Engineer: The target is 5-carboxymethyl-2-hydroxymuconate Delta-isomerase from Shimia, or possibly one domain of it: MPHLILEHSSELSESHDITALMDAVFDLASAHPVFAAAPAAVKVRSIACTNVRSGLTPETFAHLTVKMLSGRSTEAKAGLAEDLLRLLHTHLTGVGSLSVEPVDMEREVYRKRAL

The starting binder is a nanobody: QVQLVESGGGLVQAGGSLRLSCAASGNIFKENDVGWYRQTPGSQRELVATIDGKDIDTAGNTNYVDSVKGRFTISGDNAKNTVYLQMSSLKPEDTAVYYCNLELKLRFLKKKIDYWGQGTQVTVSS

Predicted complex (target, then binder):
């Protein structure tokens, strides 16, 4: 039940095509073997952050959080993160910091309803 | 905003030479697979040449379609974010739109994810 959430410095909305990136992230995640059990469950969104500071130059960033139900191996999560980072790198040239963070959600407490 | 921009096409006499360039919007070739394709009207795009991006400065790990071997050379310059196709001994059958392609090197996903330029016309007159 993955949620892929891109937080980014707001400048990227002007300097890059964030819509195209979110489409590409959705397509990659939906086809990825890590989510093969329920590819239709992938949800992708972006959040433009207006109040950002960083010690890096340039100060721009994008951070992709990949929330998924627990149970995947460290190797599977790392491989997914590597694939997503390569996608981010290719779309977000010139951005100072790019990162992908797989995060386990606690399976026993997660609840959803879908139509 | 993945941009690949081809240039260097044009009209040339048979036996002549051209060098095509593909400029990227950033330093993205080194970590991916890079290629040149061509297409004539009514046909599918045909692979012309490929190079592993890590070898772009050394021209290692190249592959060519048989019809261009010995005449075309793929190379590049990572410092300029540019890939080249040096074409020599051009023939009328080389007339086509030439496209630059970048394919993501993915570890887990088997699906191909790639990006294309808009193309540059090469016309070889007899």
């Amino acid at each position: 039940m993955p949620h892929l959430i891109l937080e980014h410095s707001s400048e990227l909305s002007e300097s890059h095509d964030i819509t195209a990136l979110m489409d590409a992230v959705f397509d990659l995640a939906s086809a990825h073997p890590v989510f093969a059990a329920a590819p239709a469950a992938v949800k992708v969104r972006s959040i433009a952050c207006t109040n950002v500071r960083s010690g890096l130059t340039p100060e721009t960033f994008a951070h992709l959080t990949v929330k998924m139900l627990s149970g995947r191996s460290t190797e599977a999560k790392a491989g997914l993160a590597e694939d997503l980072l390569r996608l981010l790198h290719t779309h977000l040239t010139g951005v100072g910091s790019l990162s992908v963070e797989p995060v386990d959600m606690e399976r026993e407490v997660y609840r959803k309803r879908a139509l | 905003q993945v941009q690949l921009v081809e240039s260097g096409g044009g009209l040339v006499q048979a036996g002549g030479s051209l060098r095509l360039s593909c400029a990227a919007s950033g330093n993205i070739f080194k970590e991916n697979d890079v290629g040149w394709y061509r297409q004539t009207p009514g046909s599918q795009r045909e692979l012309v040449a490929t190079i592993d991006g890590k070898d772009i400065d050394t021209a290692g790990n190249t592959n060519y379609v048989d019809s261009v071997k010995g005449r075309f050379t793929i190379s590049g310059d990572n410092a300029k974010n540019t890939v080249y196709l040096q074409m020599s001994s051009l023939k009328p059958e080389d007339t086509a739109v030439y496209y630059c392609n970048l394919e993501l090197k993915l570890r887990f996903l088997k699906k191909k994810i790639d990006y294309w330029g808009q193309g540059t016309q090469v016309t070889v007159s007899s």

Where do they meet?

Analyst: At a mostly helical site, around the target's Leu28 to His32 and Glu75 to His91. The binder's CDR3 lies across it, while CDR1 and the N-terminus sit near the target's His89 to His91. Numbering is sequential along each chain, not by an antibody scheme. Every structure and binding effect here is computed, not measured. Each step is compared with the parent, the best design so far.

Engineer: In CDR3, Arg107 forms a salt bridge with the target's Glu82, and its backbone hydrogen-bonds to Asp83. I'm tempted to drop R107N. Would I miss a better binder?

Analyst: No, it is predicted to bind about the same, so the parent stays. Asn107 hydrogen-bonds to Glu82 and keeps the backbone bond. A neutral polar partner apparently serves about as well as a charged one here.

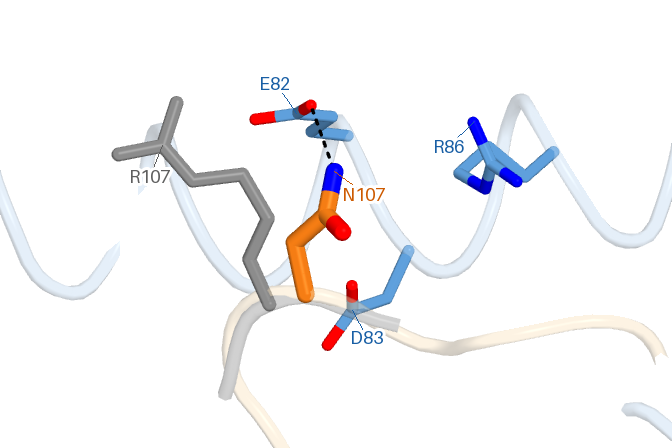
R107N beside the target's Glu82, Asp83 and Arg86, with the old side chain gray, the new one orange and target residues blue. Each close-up shows one of several predicted models, with close polar atoms joined by dashes; a bond that most other predictions lack is treated as absent in the text.

Engineer: Next is E31D+L106F. In CDR1, Glu31 touches the target's His89 and bonds to Arg86 through its backbone; in CDR3, Leu106 rests on Asp83. Does this variant retain less affinity?

Analyst: No, its predicted affinity is higher, and it becomes the parent. Asp31 keeps only the backbone bond, while Phe106 spreads over the target's Leu28, Asp83, Arg86 and Leu87. The ring plausibly covers more nonpolar surface, though the two mutations share the credit.

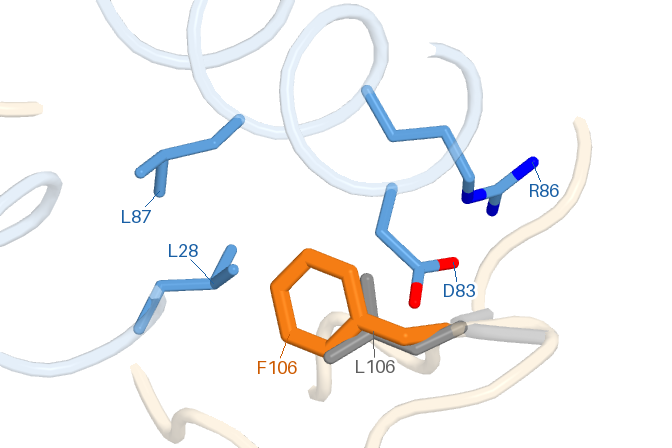
L106F with the target's Leu28, Asp83, Arg86 and Leu87.

Engineer: Gly26 in CDR1 grazes the target's Thr93, and Lys105 in CDR3 makes a backbone bond to Arg86. My claim is that G26V+K105S would impair recognition. True?

Analyst: True in the prediction, so we keep the parent. Val26 settles against Thr93 and Ser105 keeps the bond, but the binder's Val2, Leu104 and Tyr115 lose some packing. Either mutation could be responsible.

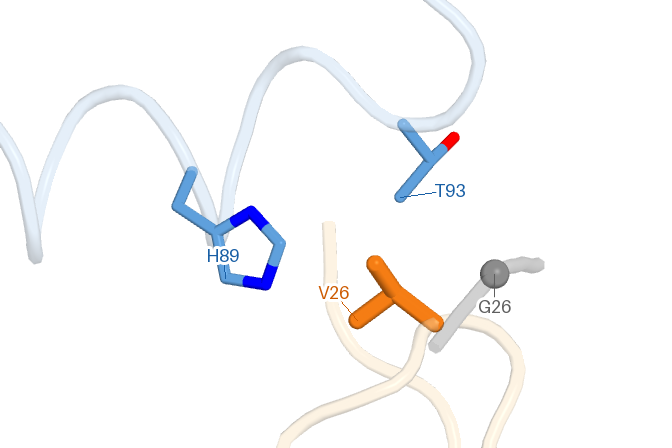
G26V near the target's His89 and Thr93.

Engineer: Leu109 in CDR3 lies against the target's Ala31 and His32, with a backbone bond to Asp83. Does L109Y bind less or more avidly?

Analyst: More avidly, by prediction, and it is the new parent. Tyr109 keeps those contacts and reaches the target's Leu28, so its size and shape may suit this patch. Elsewhere, the binder's Val2 gains a backbone bond with Thr90 and Arg107 a salt bridge with Glu75, although Tyr115 lets go of His91.

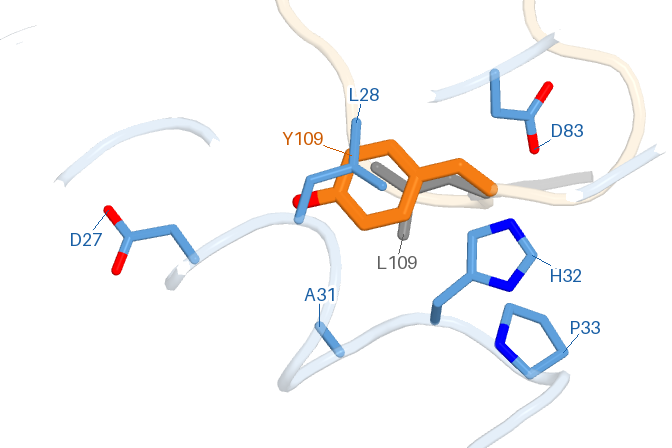
L109Y among the target's Leu28, Ala31, His32 and Asp83.

Engineer: Tyr109 now covers the target's Leu28, Ala31 and His32. Should Y109F be avoided?

Analyst: Yes, predicted binding drops, and tyrosine stays. Phe109 touches the same residues, but the new links to Thr90 and Glu75 disappear. The hydroxyl seems to matter, though it has no evident bonding partner to explain why.

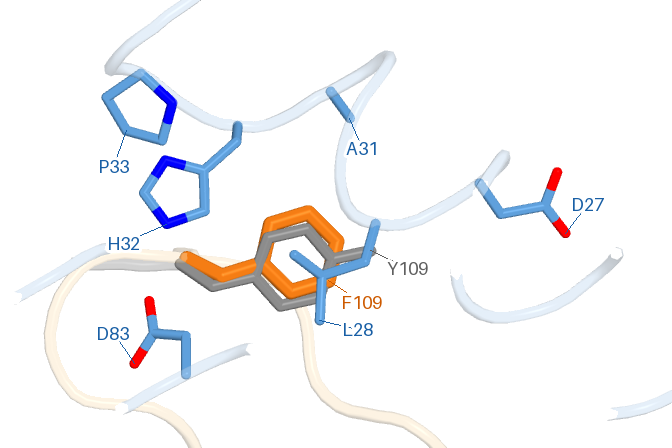
Y109F with the target's Leu28, Ala31, His32 and Asp83.

Engineer: The binder's Asn27, in CDR1, makes a backbone bond to the target's His89. If I skip N27Q, do I pass up a better binder?

Analyst: No, computed binding is about equal, and the parent stands. Gln27 makes the same bond, which probably depends little on the side chain.

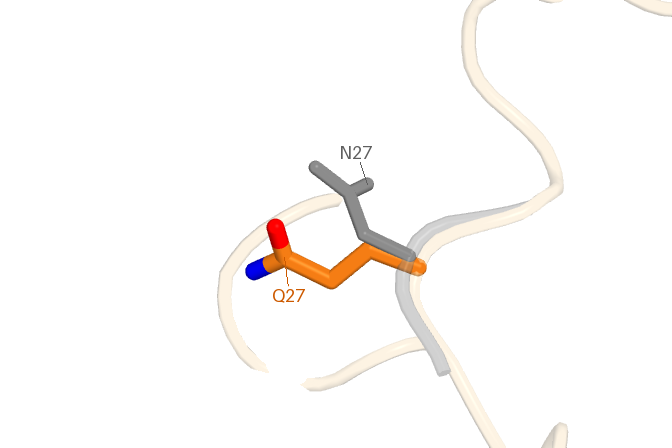
N27Q, with no target residue close enough to be drawn.

Engineer: The binder's Asp31 bonds through its backbone to the target's Arg86. Does D31W retain less affinity?

Analyst: No, it is predicted to retain about the same, so aspartate stays. Trp31 lies against the target's Leu85, Arg86 and His89, but the backbone bond goes, as does the bond from the binder's Asn32 to Arg86. Added packing may merely offset lost hydrogen bonds.

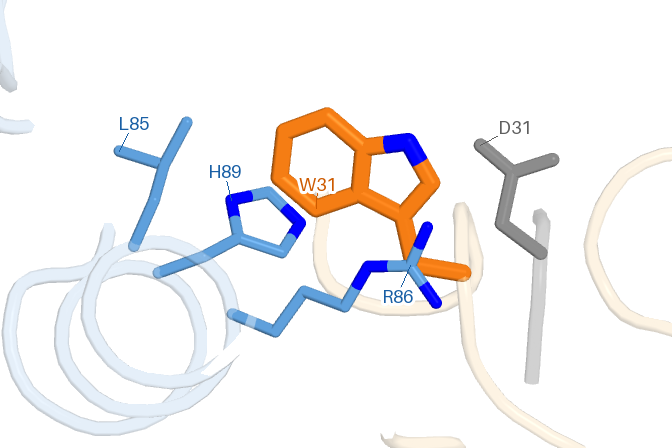
D31W against the target's Leu85, Arg86 and His89.

Engineer: In CDR3, Leu104 rests on the target's Arg86 and Thr90. Arg107 pairs with Glu75 and Glu82, touches Gly79 and keeps its backbone bond to Asp83. Is it true that L104D+R107I would impair recognition?

Analyst: Yes, severely in the prediction, and the parent remains. No reliable binding arrangement emerges, so there are no new contacts to read. Putting a charge at a packing position could be costly, as could facing glutamates with a nonpolar side chain; this step cannot separate the two.

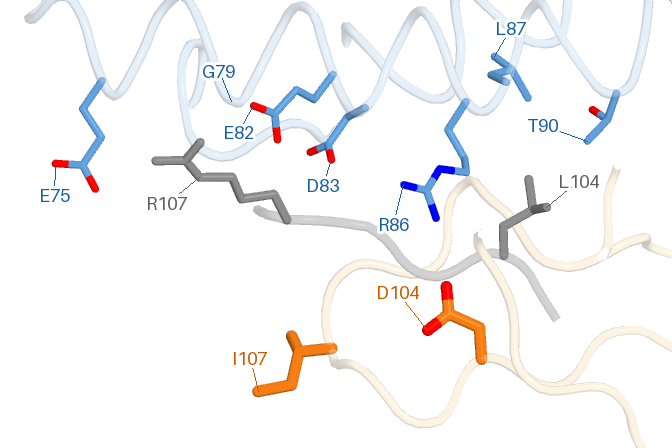
L104D+R107I laid onto the parent's pose, with the target's Glu75, Glu82, Arg86 and Thr90.

Engineer: Phe106 contacts the target's Leu28, Asp83 and Arg86. Phe108, also in CDR3, touches His32, Glu75, Ala76 and Gly79, with a backbone bond to Asp83. Is F106I+F108Y less or more avid?

Analyst: Far less avid, as modelled, so it is set aside. The binder shifts position: Ile106 sits on the target's Arg86 and Leu87, Tyr108 moves to Ala31, His32 and Pro33, and CDR1 loses contacts with His89. The original pair of rings may hold the loop in register.

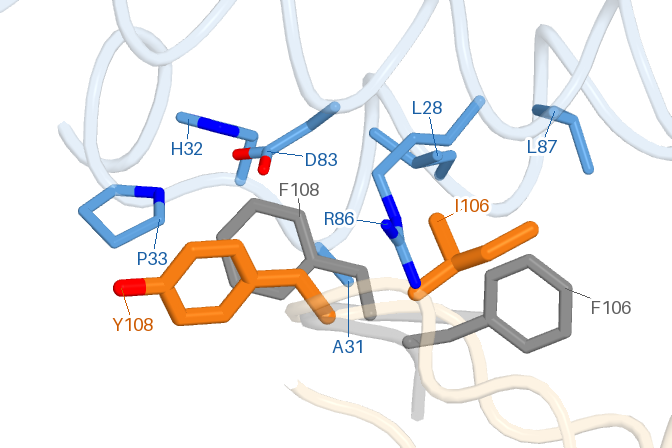
F106I+F108Y with the old binder laid onto the new pose, near the target's Ala31, His32, Pro33, Arg86 and Leu87.

Engineer: Lys105 has its backbone bond to the target's Arg86, and Tyr109 covers Leu28, Ala31 and His32. Should K105R+Y109N be avoided?

Analyst: Yes, binding is expected to fall, and the parent is unchanged. Arg105 keeps the bond. Asn109 hydrogen-bonds to the backbone of the target's Leu28 and touches Pro33, but leaves Ala31. A small amide may be a poor substitute for the ring, though Arg105 could contribute too.

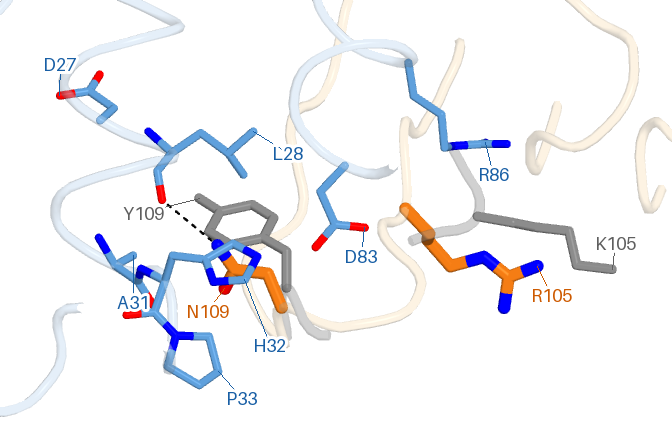
K105R+Y109N with the target's Leu28, His32, Pro33 and Arg86.

Engineer: Phe106 spans the target's Leu28, Asp83 and Arg86. Would dropping F106A mean missing a better binder?

Analyst: No, drop it; predicted binding declines sharply. Ala106 only brushes Asp83 and Arg86 and cannot reach Leu28. This single mutation suggests that the ring fills an important space between the target's helices.

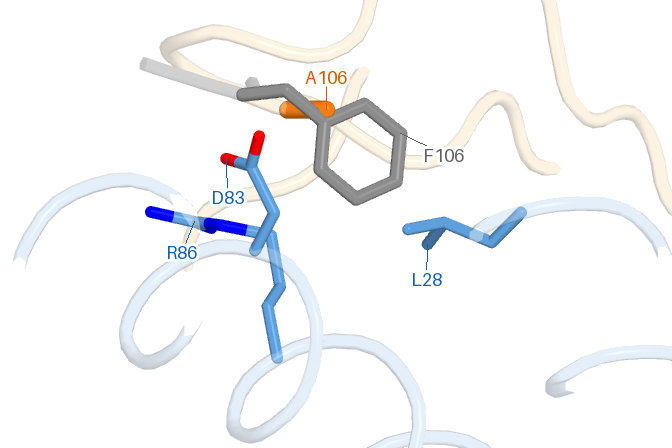
F106A with the target's Leu28, Asp83 and Arg86.

Engineer: Phe108 lies on the target's His32, Glu75, Ala76 and Gly79. Does F108Y alone retain less affinity?

Analyst: No, predicted affinity is about the same, and phenylalanine stays. Tyr108 keeps the backbone bond to Asp83 and the packing, except on Glu75. The hydroxyl seems tolerated, which points to F106I, or the combination, as the problem in F106I+F108Y.

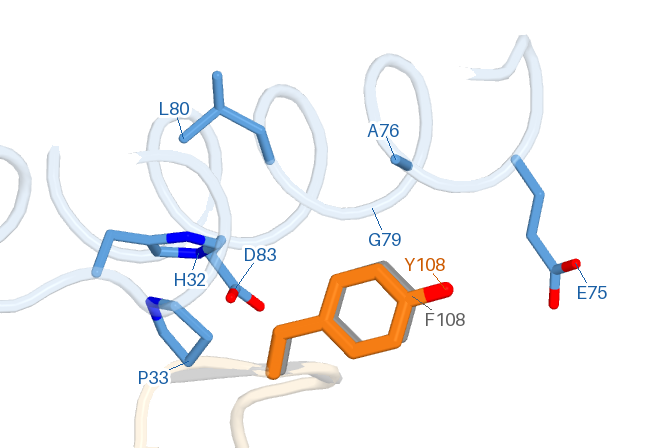
F108Y with the target's His32, Glu75, Ala76 and Gly79.

Engineer: Back to Gly26, which hardly reaches the target's Thr93. G26W would impair recognition: true?

Analyst: True, as computed, so glycine stays. Trp26 adds packing on the target's His89 and Thr93, and the contacts don't explain the decline. Since the Val26 variant also fared worse, CDR1 may need glycine's backbone freedom here.

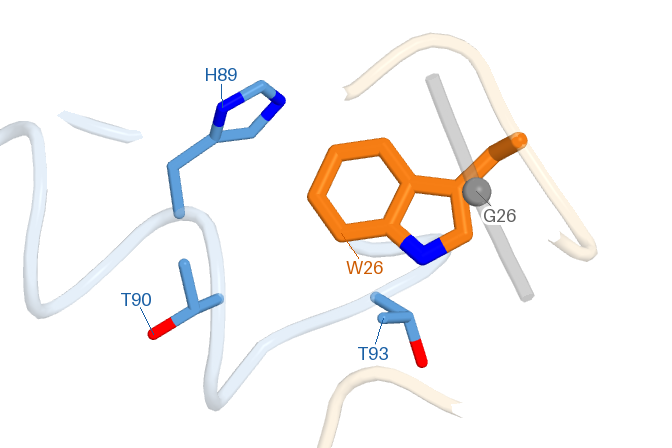
G26W near the target's His89, Thr90 and Thr93.

Engineer: Starting again from Tyr109 on the target's Leu28, Ala31 and His32, does Y109W bind less or more avidly?

Analyst: Less avidly, the prediction says, and we keep tyrosine. Trp109 touches the same residues, yet the binder's Val2 loses its bond with Thr90 and Arg107 its bridge to Glu75, as with phenylalanine. The exact side chain may influence how the whole binder sits.

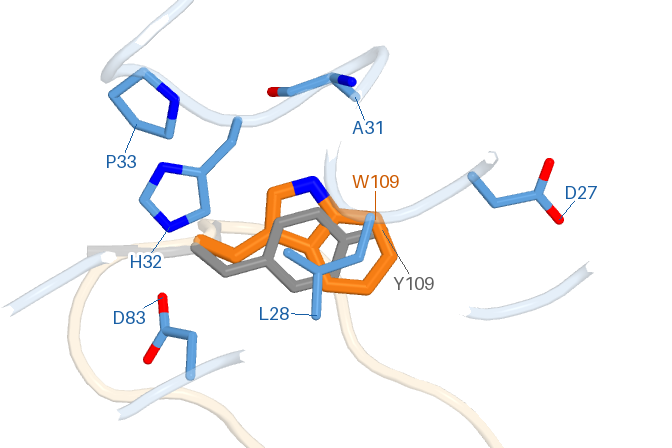
Y109W with the target's Leu28, Ala31, His32 and Asp83.

Engineer: Phe108 occupies the patch around the target's Ala76 and Gly79, while Tyr115, at the end of CDR3, touches and hydrogen-bonds to Thr90. Should F108L+Y115P be avoided?

Analyst: Yes, predicted binding drops steeply, and the parent stands. The variant finds no dependable placement on the target. Both rings are gone and proline may distort the loop's base, but neither mutation can be singled out.

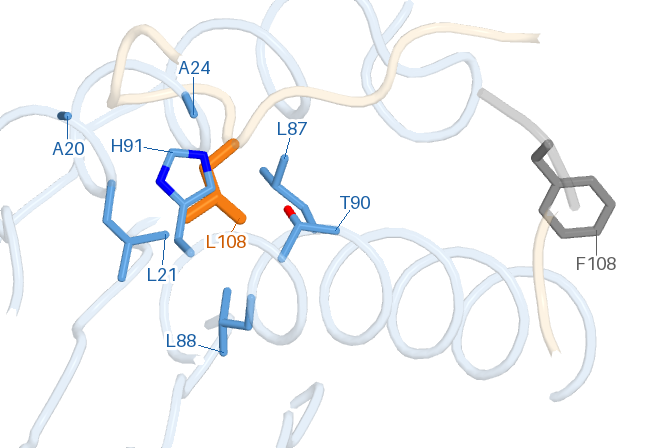
F108L in the F108L+Y115P variant, laid onto the parent's pose, with target residues including Ala24, Leu87, Thr90 and His91.

Engineer: Lys105 meets the target's Arg86 through its backbone. If I discard K105D, do I lose a better binder?

Analyst: No, discard it; modelled binding weakens. An acid near arginine might look attractive, but Asp105 makes only the same backbone bond, with no salt bridge. Local contacts don't explain the loss; perhaps the negative charge is unwelcome near the target's Glu82 and Asp83.

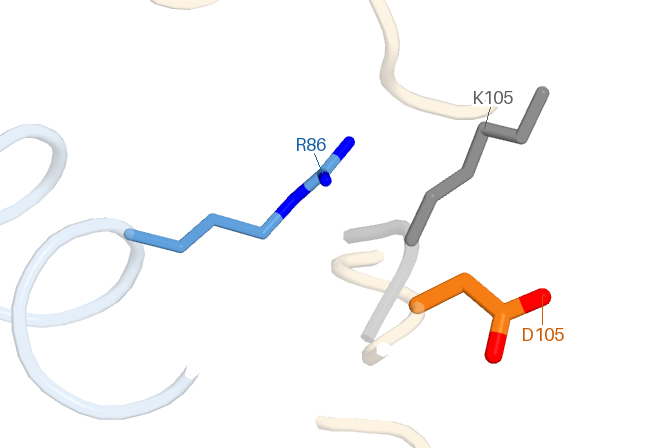
K105D beside the target's Arg86.

Engineer: The binder's Ile28, in CDR1, rests on the target's His89 and Thr90. Does I28V retain less affinity?

Analyst: No, it is predicted to hold more, and becomes the parent. Val28 keeps Thr90 and releases His89, while the binder's Val2 gains contact with Thr93. The smaller side chain may let this edge settle more comfortably.

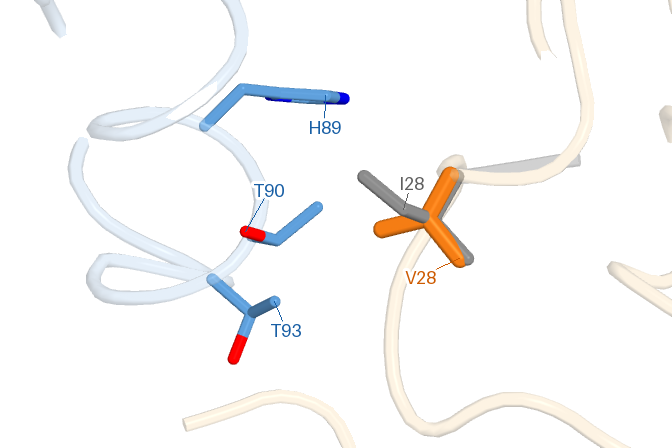
I28V with the target's His89, Thr90 and Thr93.

Engineer: Val28 sits on the target's Thr90, and Phe108 on His32, Glu75, Ala76 and Gly79. Would V28P+F108L impair recognition?

Analyst: Yes, greatly in the prediction, so the parent stays. Pro28 leaves Thr90 and only skims His89, and the binder's Val2 loses Thr90 and Thr93. Leu108 keeps most of its neighbours but not Glu75. Proline may bend CDR1 away, or leucine may underfill its patch; both variants with F108L fare badly, but neither isolates it.

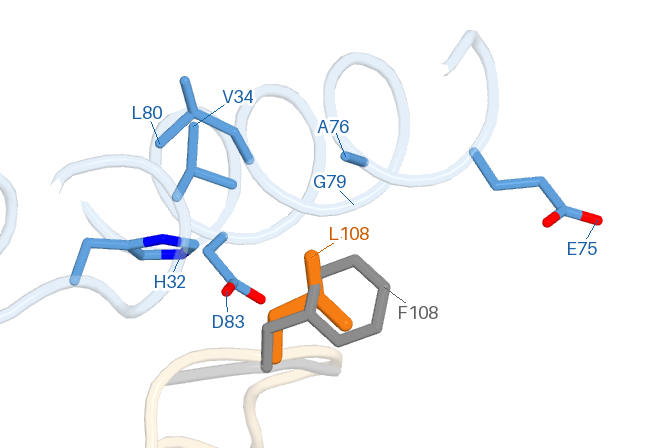
F108L with the target's His32, Glu75, Ala76 and Gly79.

Engineer: Which design is best overall?

Analyst: The one carrying I28V+E31D+L106F+L109Y, predicted to bind far better than the start, with a confidently modelled interface: QVQLVESGGGLVQAGGSLRLSCAASGNVFKDNDVGWYRQTPGSQRELVATIDGKDIDTAGNTNYVDSVKGRFTISGDNAKNTVYLQMSSLKPEDTAVYYCNLELKFRFYKKKIDYWGQGTQVTVSS

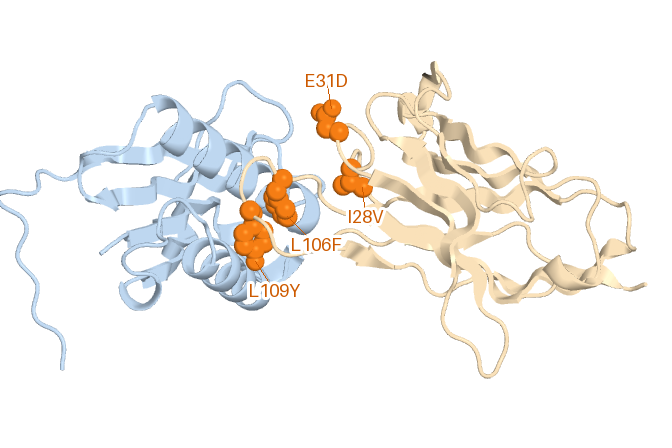
The whole final complex, with the target pale blue, the binder pale orange and the side chains that differ from the start as orange spheres.

Engineer: So what does this target want from a binder?

Analyst: The predictions favor an aromatic CDR3 core: phenylalanine at 106 across the target's Leu28, Asp83 and Arg86; phenylalanine or tyrosine at 108 over Ala76 and Gly79; and specifically tyrosine at 109, against Leu28, Ala31 and His32. The backbone of binder residues 107 to 109 bonds to the target's Asp83, and a polar side chain at 107 faces Glu82.

Around that core, they favor keeping the binder's Gly26, Leu104, Lys105 and Tyr115, with valine at 28 against the target's Thr90. Binder positions 27 and 31 tolerate the single mutations tried. They argue against shrinking 106, adding bulk at 26 or placing an acid at 105. The paired mutations also counsel caution with Asp104, Ile107, Leu108 and proline at 28 or 115, although the blame there is shared.